Interviewer: The target is a lasso peptide biosynthesis PqqD family chaperone from Actinomycetes.

Target sequence: MMLALPREVVLTETESGAVLLNERDGRFWRLNGSGTVALRLLLEGRTPQEAAERLSGGERFRERALADVRGLVDALRAAGLVVVR

Starting nanobody, numbered sequentially along the chain: QVQLVESGGGMVQPGGSLRLSCAASGFTFSDDFMAWVRRAPGKGPEWVSTILDDGKNTYYADSVKGRFTISRDNAKNTLYLQMNSLKPEDTALYYCARELFSEGGNLESPEIYWGQGTQVTVSS

Designer: Every structure and outcome here is a computed prediction about the interface, with nothing measured.

Interviewer: What does S109→R do in the binder's CDR3?

Designer: The starting design has no reliable pose, so the serine's contacts are unknown. The variant comes out ahead in the prediction and becomes the template for further changes. Arginine lies against target R27 and W29 and hydrogen-bonds to the F28 backbone, probably helped by its long reach.

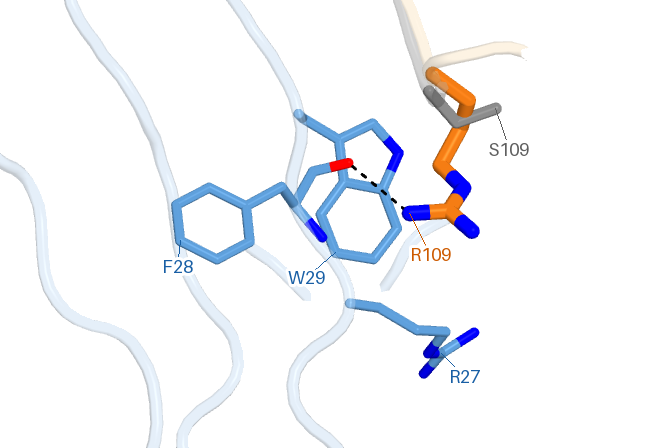
S109→R, with the old side chain gray, the new one orange, and target R27, F28 and W29 blue. These views use one predicted model apiece and draw its polar contacts as dashes; a bond that most other predictions lack is treated as absent in the text.

Interviewer: And G105→Y, where that loop just grazes target N32?

Designer: It falls far behind, with no dependable pose. The loop may need glycine's small size or backbone flexibility here.

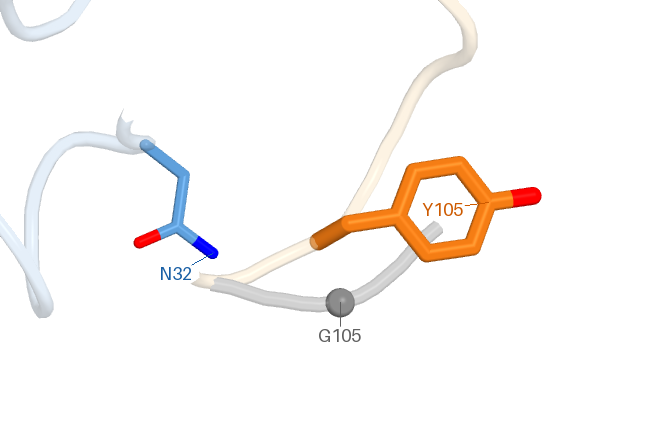
G105→Y beside target N32.

Interviewer: What about E108→D, also in CDR3?

Designer: The glutamate holds target R30 through a salt bridge and a hydrogen bond between backbones. Aspartate comes out far behind, and the binder's placement is uncertain. The charge is unchanged, so side-chain length seems to matter.

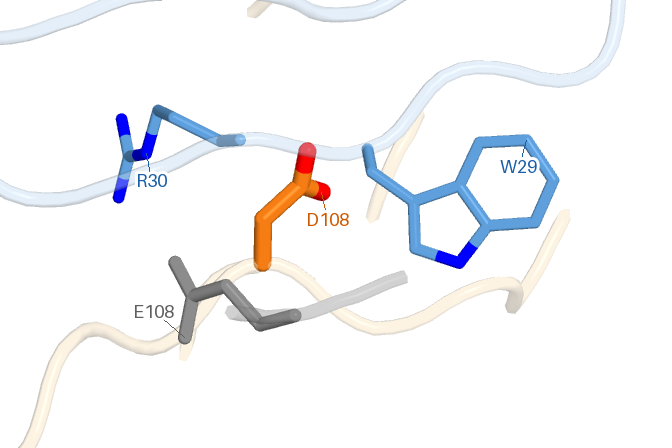
E108→D overlaid on the template's pose, with target W29 and R30.

Interviewer: How does Y59→V fare in CDR2?

Designer: The tyrosine hydrogen-bonds to target T12 and rests against L21 and F28, all on strands. Valine lands behind the template, without a trustworthy pose. Being short and lacking a hydroxyl, it probably cannot span those residues.

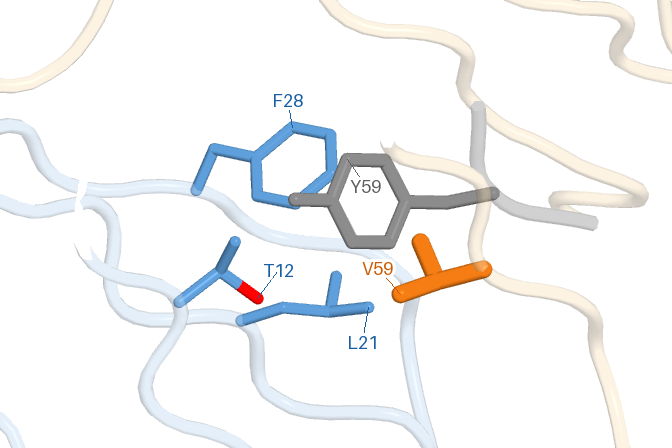
Y59→V with target T12, L21 and F28.

Interviewer: What happens with L107→I in CDR3?

Designer: The leucine sits in a hydrophobic patch formed by target W29, L31, A75, L76 and L81. This variant comes out behind in the prediction, its pose unresolved. Isoleucine is similarly oily but branches nearer the backbone, which suggests that shape counts.

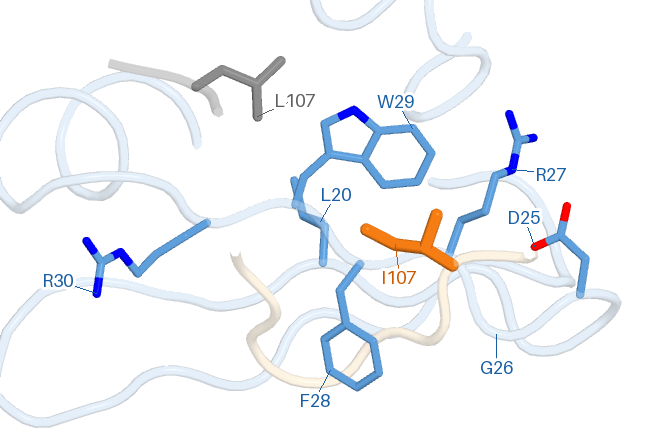
L107→I overlaid on the template's pose, with target residues including L20, F28, W29 and R30.

Interviewer: And next door, N106→T?

Designer: The asparagine leans on target N32, with a hydrogen bond between their backbones and a further one to that residue. Threonine comes out ahead and joins R109 in the template. It gives up that further bond, keeps the other N32 contacts and reaches L72 on a target helix. Its methyl group may suit that nonpolar neighbor.

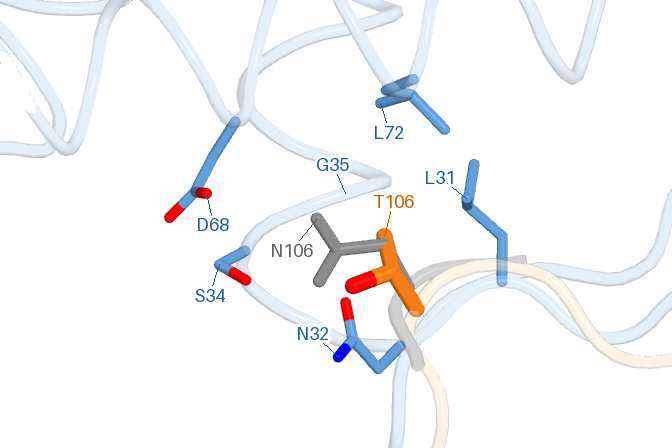
N106→T with target residues including L31, N32 and L72.

Interviewer: What does L107→D do on this template?

Designer: The leucine still occupies its patch between target strand and helix. Aspartate puts the design far behind, with no reliable placement. Burying a charge among those hydrophobic side chains is likely costly.

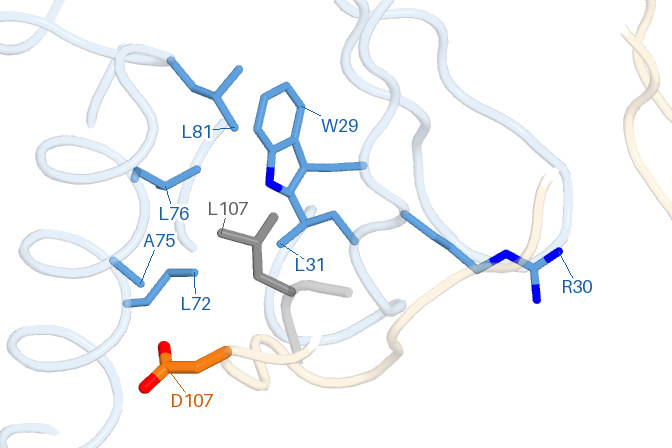
L107→D overlaid on the template's pose, with target residues including W29, L31, A75, L76 and L81.

Interviewer: What about R109→S, restoring the starting residue?

Designer: The arginine touches target R27 and W29 and bonds to the F28 backbone. Serine comes out behind, so R109 stays. Only the W29 contact survives at this position, supporting the idea that arginine's additional contacts are useful.

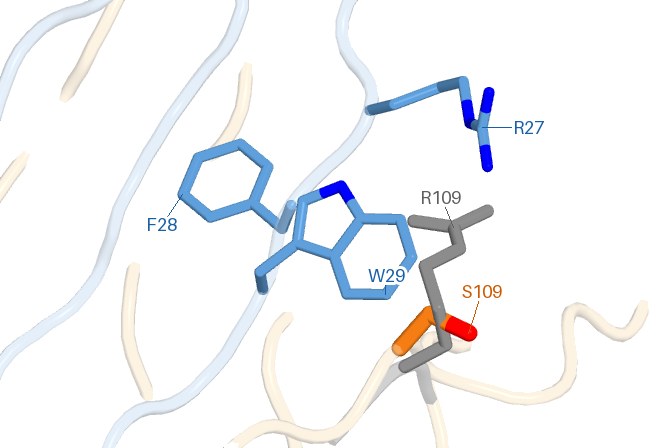
R109→S with target R27, F28 and W29.

Interviewer: And I112→T, farther along CDR3?

Designer: The isoleucine makes no consistent contact with the target. The variant comes out far ahead in the prediction, and T112 enters the template. Threonine makes no consistent contact either, but packing shifts elsewhere. Binder E99 and F101 now meet target F28, while binder T50, L52 and Y59 leave it, and T50 picks up target L21. The change may let CDR3 settle differently, though the contacts don't establish how.

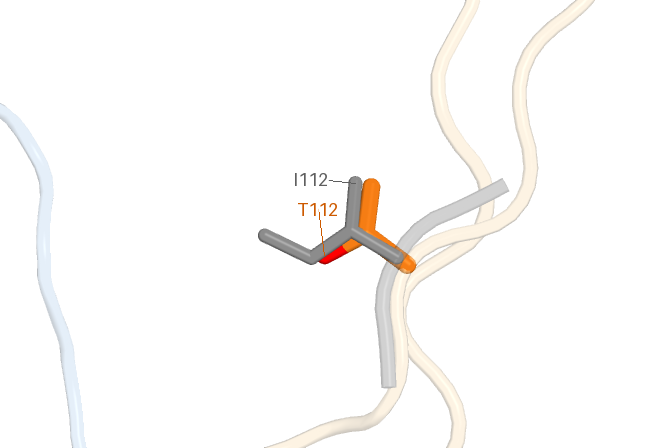
I112→T, with no target residue near enough to draw.

Interviewer: How about S102→R in the same loop?

Designer: The serine has no lasting target contact. The variant comes out about level, so the template keeps S102. Arginine finds no steady partner, and binder G105 loses its backbone hydrogen bond to target N32, apparently at little cost.

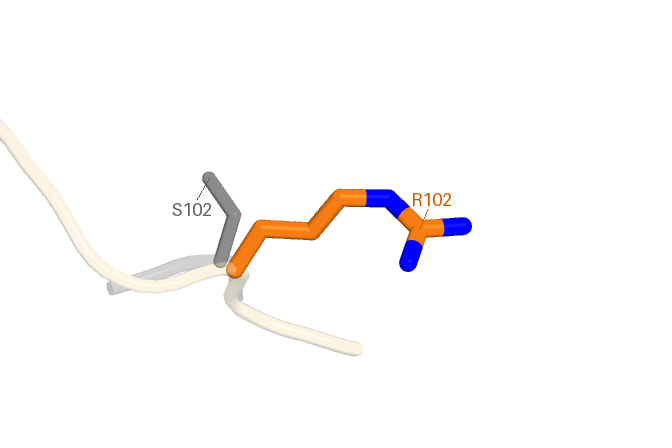
S102→R, with no target residue close enough to show.

Interviewer: Back in CDR2, what does Y59→H do?

Designer: Here the tyrosine bonds to target T12 and touches L21. Histidine comes out behind. It keeps L21, meets V10 and hydrogen-bonds to E23 instead of T12. Meanwhile, binder L107 loses target L31, and binder E108 loses its salt bridge to target R30. The new contacts seem not to repay those losses.

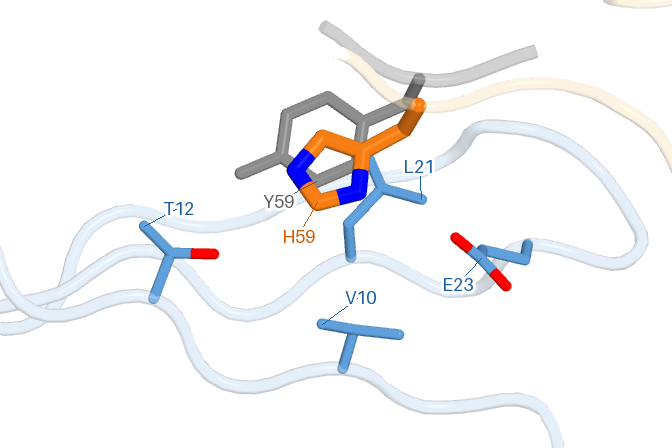
Y59→H with target V10, T12, L21 and E23.

Interviewer: And E108→A, at the glutamate paired with target R30?

Designer: That one drops far behind, leaving the pose uncertain. Alanine could still pair through its backbone but cannot form a salt bridge. Together with the aspartate result, this suggests that the position needs both charge and reach.

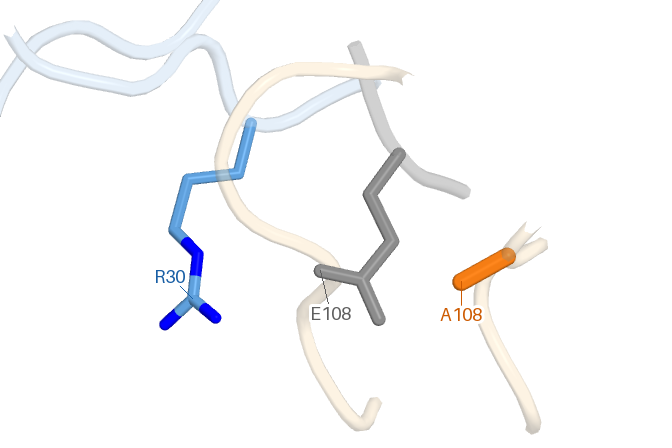
E108→A overlaid on the template's pose, with target R30.

Interviewer: What comes of F101→I in CDR3?

Designer: The phenylalanine lies along target strand residues F28, W29 and R30. The prediction places isoleucine far behind and gives no dependable pose. A branched side chain probably cannot cover the strand as a flat ring does.

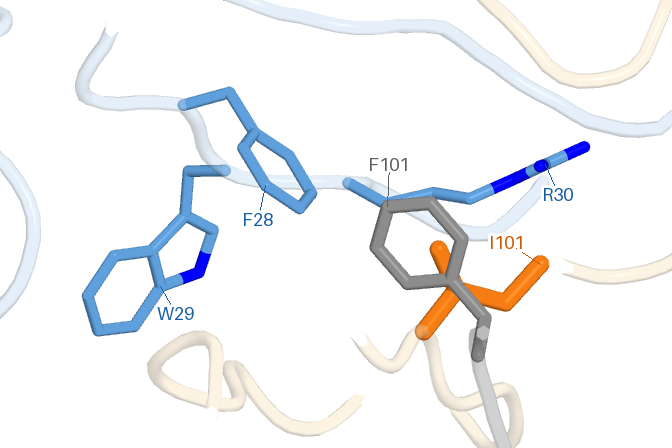
F101→I with target F28, W29 and R30.

Interviewer: What about L107→N, in the hydrophobic patch around target L31 and L76?

Designer: It trails the template by a wide margin, with no settled placement. Asparagine is neutral and near leucine's size, so polarity seems unwelcome here even without a charge.

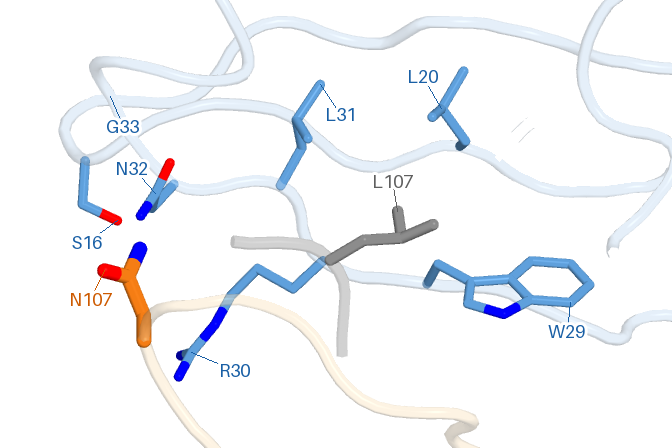
L107→N overlaid on the template's pose, with target residues including W29, R30, L31 and N32.

Interviewer: And F101→Q, replacing the ring that lies on target F28 through R30?

Designer: Glutamine comes out far behind, and its contacts can't be read reliably. With both a polar and an aliphatic replacement losing ground, the aromatic ring looks important.

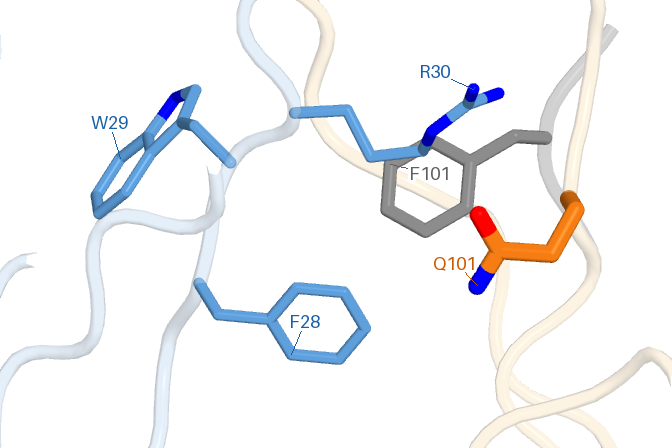
F101→Q with target F28, W29 and R30.

Interviewer: How does L107→Y fare, where leucine nestles among target W29, L81 and their neighbors?

Designer: It ends up far behind, without a credible pose. Tyrosine may be too bulky. Across these replacements, the patch appears to select for leucine's size and shape as well as its hydrophobicity.

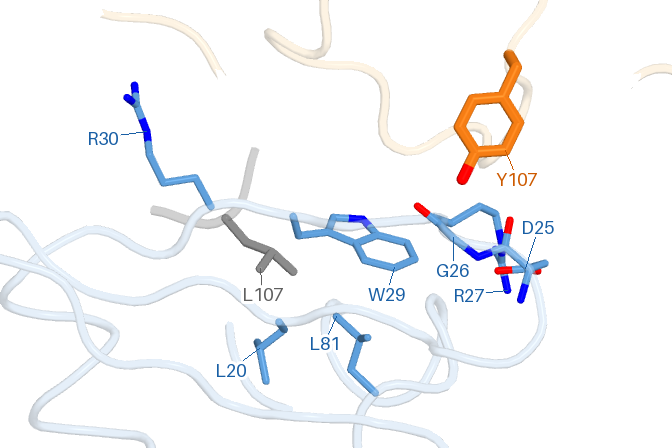
L107→Y overlaid on the template's pose, with target residues including L20, W29 and L81.

Interviewer: What does E99→R do at the base of CDR3?

Designer: The glutamate rests against target F28. Arginine comes out far behind in the prediction, with the pose in doubt. A larger, oppositely charged residue might crowd F28 or disturb the loop, but that contact alone doesn't explain the result.

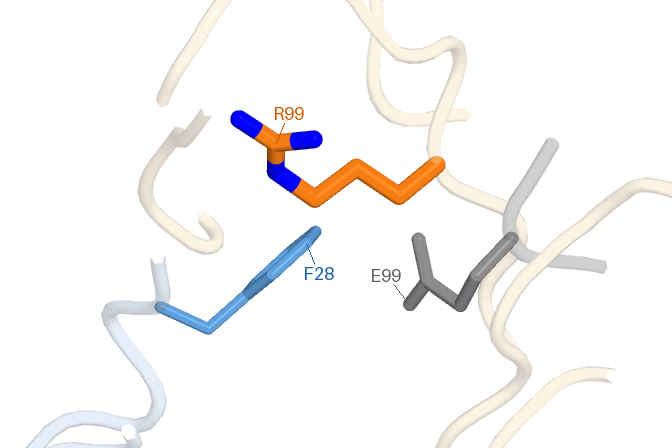
E99→R beside target F28.

Interviewer: And L52→T in CDR2?

Designer: The leucine touches V19 on a target strand. Threonine leaves the variant far behind, with no firm placement. Shorter and more polar, it probably covers that valine poorly.

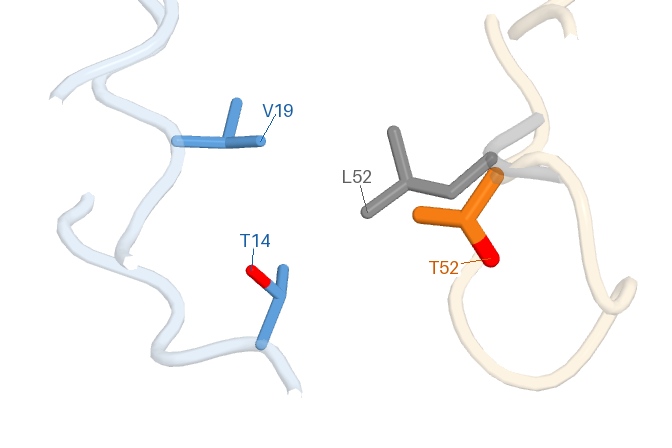
L52→T overlaid on the template's pose, with target T14 and V19.

Interviewer: Which design is best overall?

Designer: The template carrying S109→R, N106→T and I112→T. It comes out far ahead of the start, with a confidently predicted interface.

Its sequence is: QVQLVESGGGMVQPGGSLRLSCAASGFTFSDDFMAWVRRAPGKGPEWVSTILDDGKNTYYADSVKGRFTISRDNAKNTLYLQMNSLKPEDTALYYCARELFSEGGTLERPETYWGQGTQVTVSS

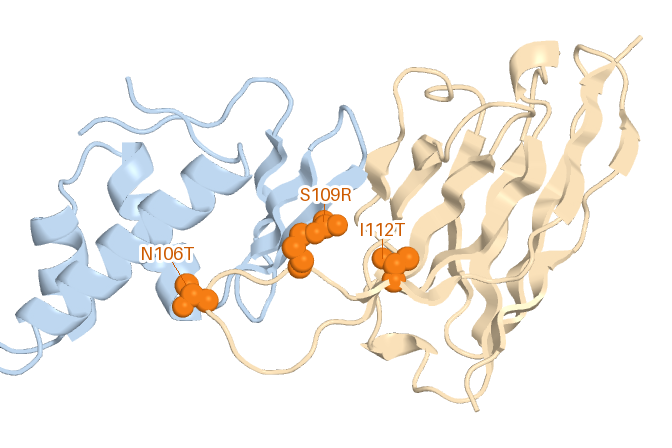
The whole final complex, with the target pale blue, the binder pale orange, and the changed side chains T106, R109 and T112 as orange spheres.

Interviewer: So what does this target want from a binder?

Designer: The predictions favor a CDR3 that follows target R27 through N32, combining backbone hydrogen bonds with closely fitted side chains. On the binder, that means leucine at 107 for the hydrophobic patch, glutamate at 108 to reach target R30, and arginine at 109 along target R27 to W29. They also favor a phenylalanine ring at 101 over that strand, and threonine at 106 near target L72. Threonine at 112 is strongly preferred to isoleucine, apparently through an indirect effect.

In CDR2, they favor leucine at 52 against target V19 and tyrosine at 59 spanning target T12 and L21. Binder F33 and W47 also contact the target, though no variant tests them.

The predictions argue against polarity, extra bulk or altered branching at 107, shorter side chains at 52, 59 or 108, and losing the ring at 101. They also disfavor a large residue replacing G105 and arginine replacing E99.